The target is a TerB family tellurite resistance protein from Gammaproteobacteria.

Target sequence: MTEKEYAIHMIRWINKLGLPDIEPAKRAFFMAKSFWKEGNTENFEAIKNELWLWVDNNGGPRITSERDMVIVRMIMCVASEDVTEVRDMGFFEDLLVSLGFSYDEAYEGTE

Starting binder sequence: MTRREKRRLHRKRRRKRRRMYRQIKEALENGDLEKLSKLGSPNVIRMLLRFFPDLEDEEDEEED

Here is the predicted structure of the unmutated complex.
Amino acid sequence: MTEKEYAIHMIRWINKLGLPDIEPAKRAFFMAKSFWKEGNTENFEAIKNELWLWVDNNGGPRITSERDMVIVRMIMCVASEDVTEVRDMGFFEDLLVSLGFSYDEAYEGTE
Amino acid sequence: MTRREKRRLHRKRRRKRRRMYRQIKEALENGDLEKLSKLGSPNVIRMLLRFFPDLEDEEDEEED
Repeated sequence: MTEKEYAIHMIRWINKLGLPDIEPAKRAFFMAKSFWKEGNTENFEAIKNELWLWVDNNGGPRITSERDMVIVRMIMCVASEDVTEVRDMGFFEDLLVSLGFSYDEAYEGTE
Repeated sequence: MTRREKRRLHRKRRRKRRRMYRQIKEALENGDLEKLSKLGSPNVIRMLLRFFPDLEDEEDEEED
């Protein structure tokens, strides 16, 4: 699976789960779609900083099982110009497991 | 990918993340910034620390 194919795979998952009602997360996701699906140039630095600040101010590490908080973290995985490290570490798949999916479901199609 | 292969990959990644998390925490406690820079990019380190804050448990890998 290429880097682009993996990014699109993550976007499909997030679309199925539904976007949280969190403005910077929605903006980051639309930027990710613009970059990975449409081939547009995007600069993720500012939006990543906004998301990290939002996470830190809204329960941060302590709210790791809340659905919307997990989805924000999943959006952060794909709101980047480079998803290679995320793929190699399995961050997105672990976030899916934390939502209650089996590892079989989370790894489906990630050859 | 077979179910067995998915399980192996999941376990391998989980072990790598826990090892890396422990090494990051040790480097931070010792103020060893050179070691910290060698463990991964700042982005990956931040994700590891903030996405999975309870990755302190080495017992899941090697029970004594």

Structures and binding changes alike are computed here, not measured in the lab.

Round 1. How does the binder variant G40M/R50D fare against the starting design?

Prediction: It fares far better and is carried forward. In a loop, M40 reaches target M89, where glycine made no steady contact. In helix 3, D50 trades arginine's salt bridge with target D56 for one with R73, keeps touching W52 and adds P61. Either mutation, or both, could explain the gain.

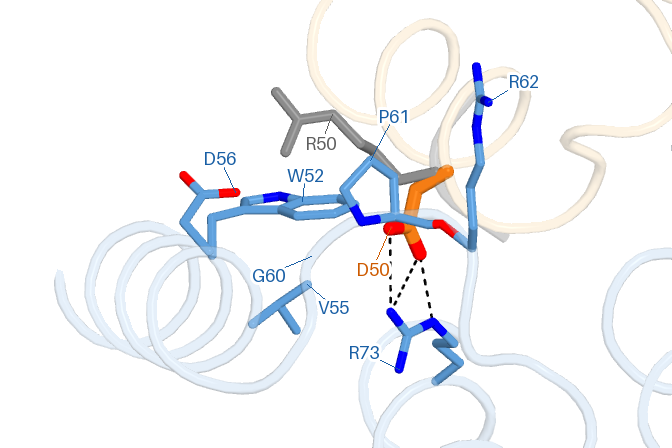
R50D near target W52, D56, P61 and R73, with the old side chain gray, the new one orange and target residues blue. The close-ups each come from a single predicted structure, whose polar contacts are dashed; only those that persist from model to model count as bonds in the text.

Round 2. What does H10K/R17F do to binding?

Prediction: It weakens binding greatly, leaving no reliable bound arrangement. In helix 1, H10 had hydrogen-bonded to target Y107, while R17 bonded to the M89 backbone and paired with D94. Phenylalanine's side chain can do neither of arginine's jobs, but H10K may also be responsible.

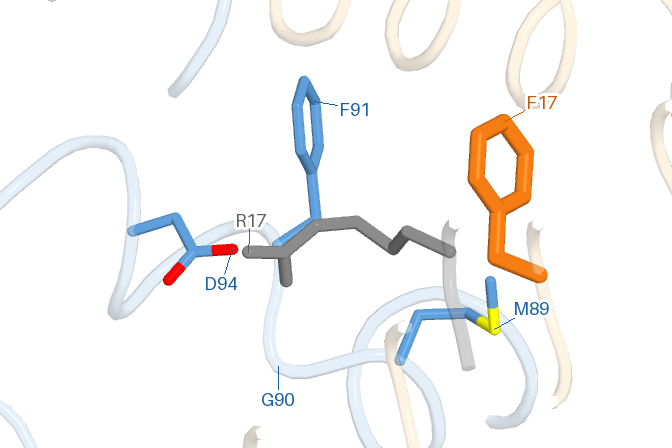
R17F beside target M89, F91 and D94.

Round 3. Does D50A outperform the best design so far?

Prediction: No, it underperforms. Alanine still touches target W52 and P61 but cannot pair with R73, suggesting that aspartate's salt bridge helps anchor helix 3.

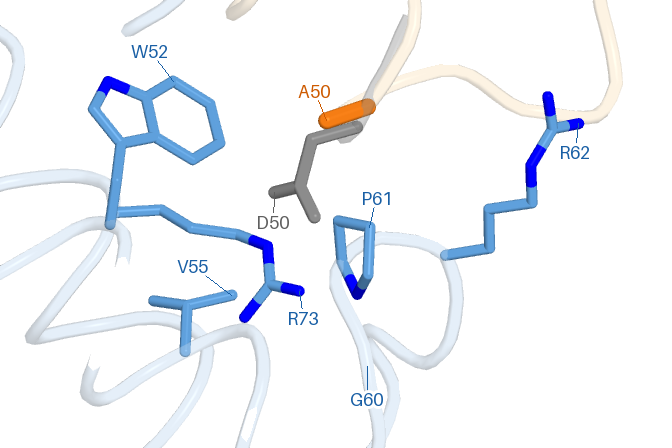
D50A among target W52, P61 and R73.

Round 4. How would you characterise the impact of M1I on the bound state?

Prediction: It is greatly destabilised. Methionine at the binder's tip lies against target Y107 and E111, whereas the shorter, branched isoleucine keeps only E111. Binder R7 also leaves target Y103. Reach may matter, though these small changes hardly explain so large a drop.

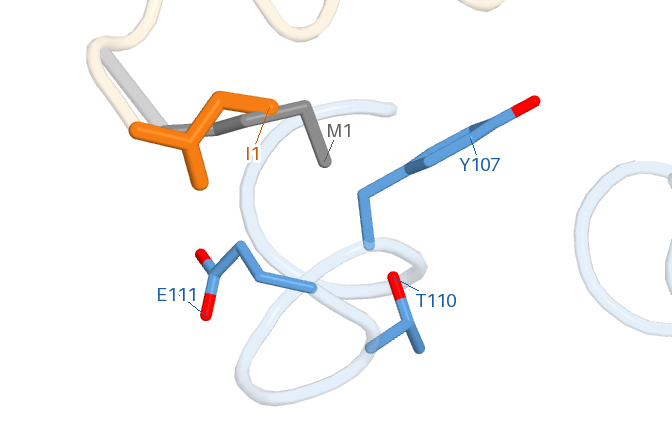
M1I near target Y107 and E111.

Round 5. Does N43L undermine what the best design so far does well?

Prediction: Yes, severely. In helix 3, leucine rests against target W52 but cannot replace asparagine's hydrogen bond to it, so a polar group seems preferable here. Binder K6 also loses its salt bridge with target D104.

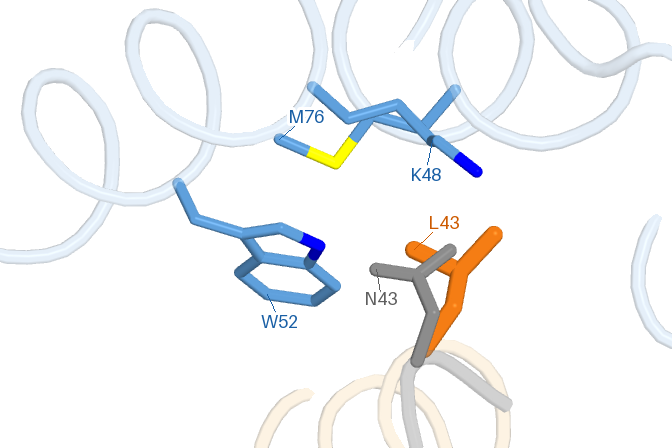
N43L beside target K48 and W52.

Round 6. Should I prioritise D50E when choosing which binders to make?

Prediction: No, binding falls. Glutamate keeps the negative charge but loses target R73 and P61 and ends up near the similarly charged D56. Aspartate's shorter length apparently places the charge better.

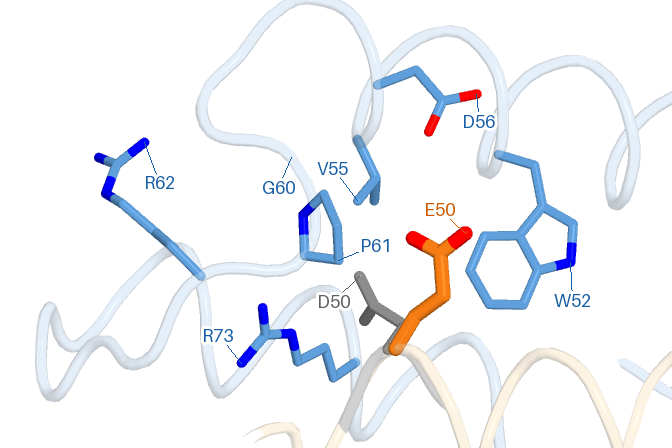
D50E among target W52, D56 and R73.

Round 7. How does K6Y fare against the best design so far?

Prediction: It fares worse. In helix 1, lysine forms salt bridges with target D104 and E108 and bonds to the D104 backbone. Tyrosine retains only packing against D104 and Y107, probably a poor exchange on this acidic patch.

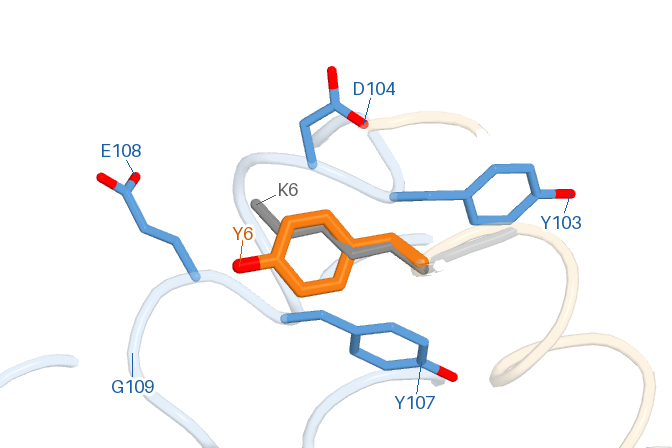
K6Y near target D104, Y107 and E108.

Round 8. What does M47E do to binding?

Prediction: It weakens binding sharply, and no dependable complex emerges. From helix 3, methionine nestles among target W52, M76, C77 and F91. Burying a charge in that hydrophobic pocket is likely to be costly.

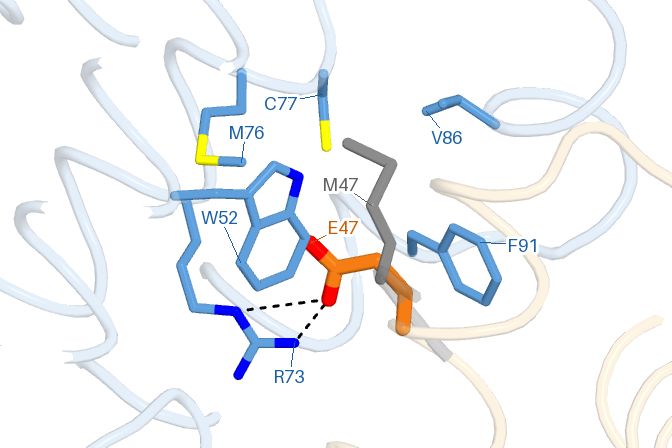
M47E among target W52, M76, C77 and F91.

Round 9. Does V44W outperform the best design so far?

Prediction: No, it falls far short, with no convincing placement on the target. This helix 3 valine fits against target E85 and F91, where tryptophan is probably too bulky.

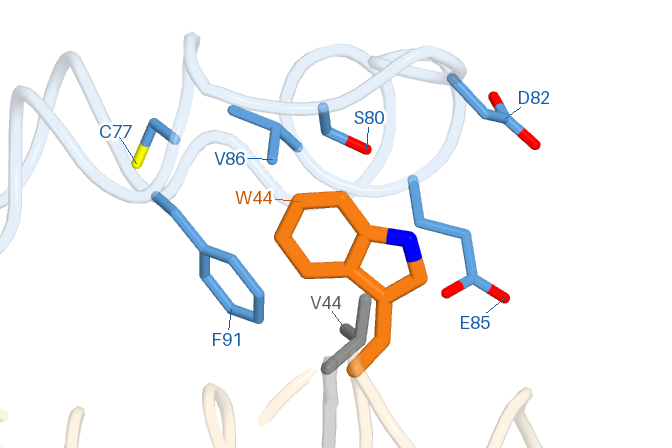
V44W near target E85, V86 and F91.

Round 10. What is the impact of R17K on the bound state?

Prediction: It is greatly stabilised, and R17K joins the best design so far. Lysine preserves arginine's contacts with target M89, F91 and D94, so these do not explain the gain. The slimmer side chain may help its neighbours: binder R14 now pairs with target D94, and binder F52 touches target L95.

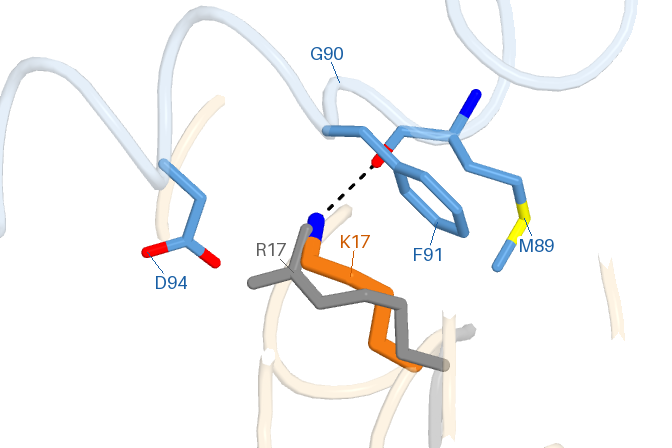
R17K beside target M89, F91 and D94.

Round 11. Does N43Q/F52Y undermine the best design so far?

Prediction: Yes, binding declines. Q43 retains the hydrogen bond to target W52 and reaches K48. In the loop after helix 3, Y52 bonds to target D94 but gives up L95, while binder R14 loses its D94 salt bridge. The new hydroxyl may compete with R14, although neither mutation is tested alone.

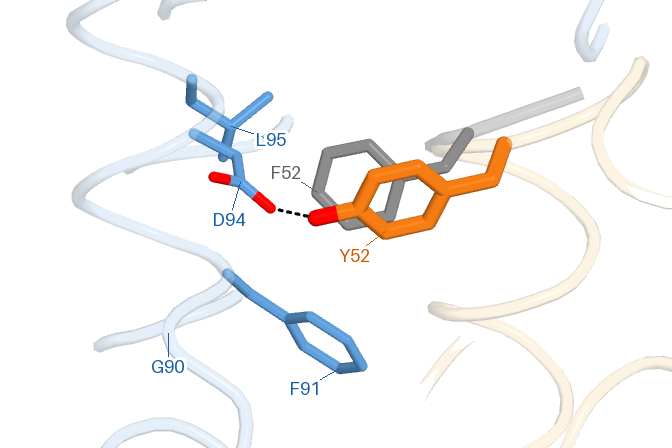
F52Y near target F91, D94 and L95.

Round 12. Should I prioritise R46Q/P53M?

Prediction: No, binding falls steeply. In helix 3, neutral Q46 stays against target W52 but loses the D56 salt bridge. In helix 4, M53 touches target R62 rather than P61. Binder N43 and M47 also lose hold of target W52, suggesting a wider shift that cannot be assigned to either mutation.

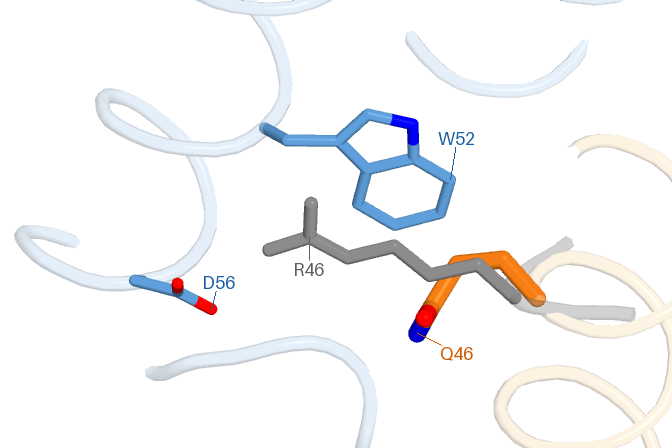
R46Q beside target W52 and D56.

Round 13. How does K6G compare with the best design so far?

Prediction: It fares worse. Glycine scarcely reaches the target and forfeits lysine's bonds to D104 and E108. Since both a large neutral residue and a tiny one fall short, positive charge probably matters here.

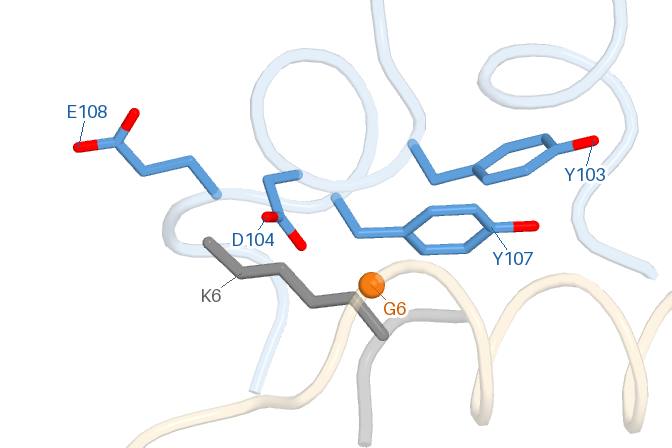
K6G near target D104, Y107 and E108.

Round 14. What does R13L/R46G do to binding?

Prediction: Binding holds about steady, and the pair is not kept. In helix 1, L13 keeps target M89 and adds Y107, giving up G90 and arginine's bond to the R87 backbone. G46 loses target D56 and only grazes W52. Both mutations may be harmless, or their effects may cancel.

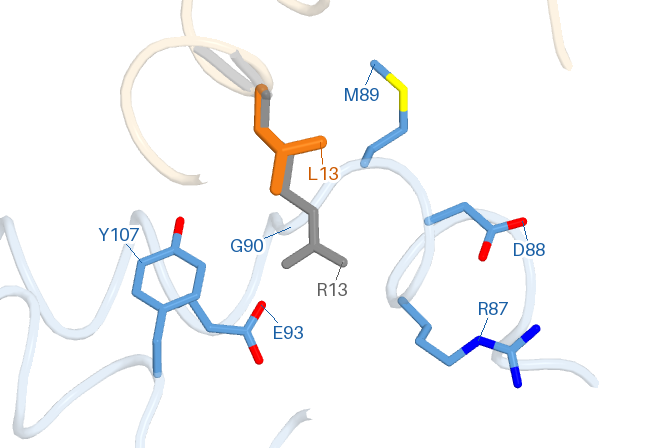
R13L near target R87, M89 and Y107.

Round 15. Does R13F outperform the best design so far?

Prediction: Yes, and it is carried forward. The ring spreads across target D88, M89, G90 and Y107, while binder K16 gains a hydrogen bond to the D88 backbone. Broader packing seems to outweigh losing arginine's bond to target R87.

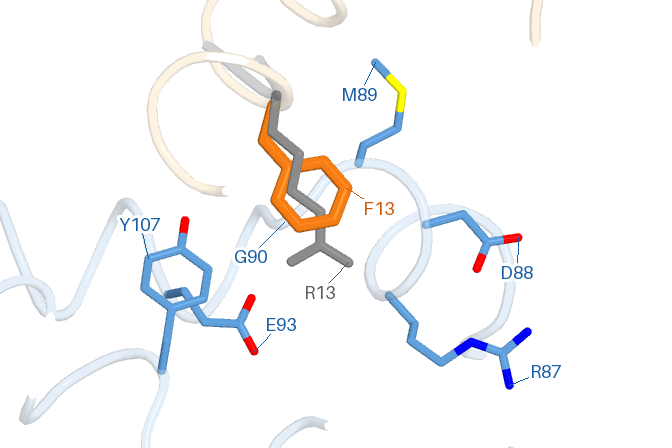
R13F among target D88, M89, G90 and Y107.

Round 16. How does R46K affect the bound state?

Prediction: It is essentially unaltered, and R46 stays. Lysine still lies against target W52 but makes no salt bridge with D56. That bridge therefore looks dispensable, which suggests its loss alone does not explain round 12.

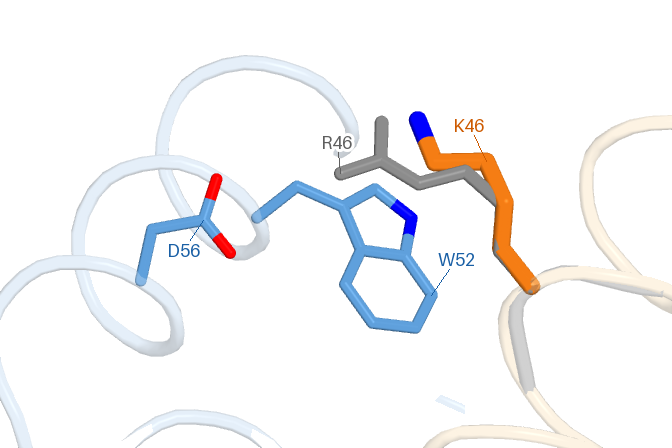
R46K beside target W52 and D56.

The best design overall carries R13F/R17K/G40M/R50D and is predicted to bind far better than the starting design.

Final binder sequence: MTRREKRRLHRKFRRKKRRMYRQIKEALENGDLEKLSKLMSPNVIRMLLDFFPDLEDEEDEEED

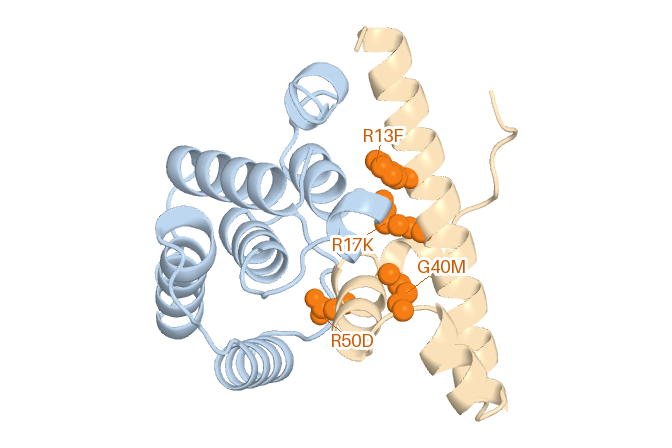
The final complex, with the target pale blue, the binder pale orange and side chains that differ from the start as orange spheres.

What does this target want from a binder?

Along helix 3, the predictions favour hydrophobic M47 in the pocket lined by target W52, C77 and F91, compact V44 beside it, and polar N43 bonding to target W52. Position 50 does best with aspartate, whose charge meets target R73. Binder F51 and F52 cover target F91 and L95, though neither is varied alone. Position 46 appears more forgiving.

At the binder's other end, they favour methionine at 1, lysine at 6 facing target D104 and E108, phenylalanine at 13 spanning target M89 and Y107, and lysine at 17 paired with target D94.

They argue against charge at 47, a bulky ring at 44, leucine at 43, neutral residues at 6, and alanine or glutamate at 50. Even conservative swaps deserve testing: D50E and M1I lower predicted binding, while R17K raises it greatly.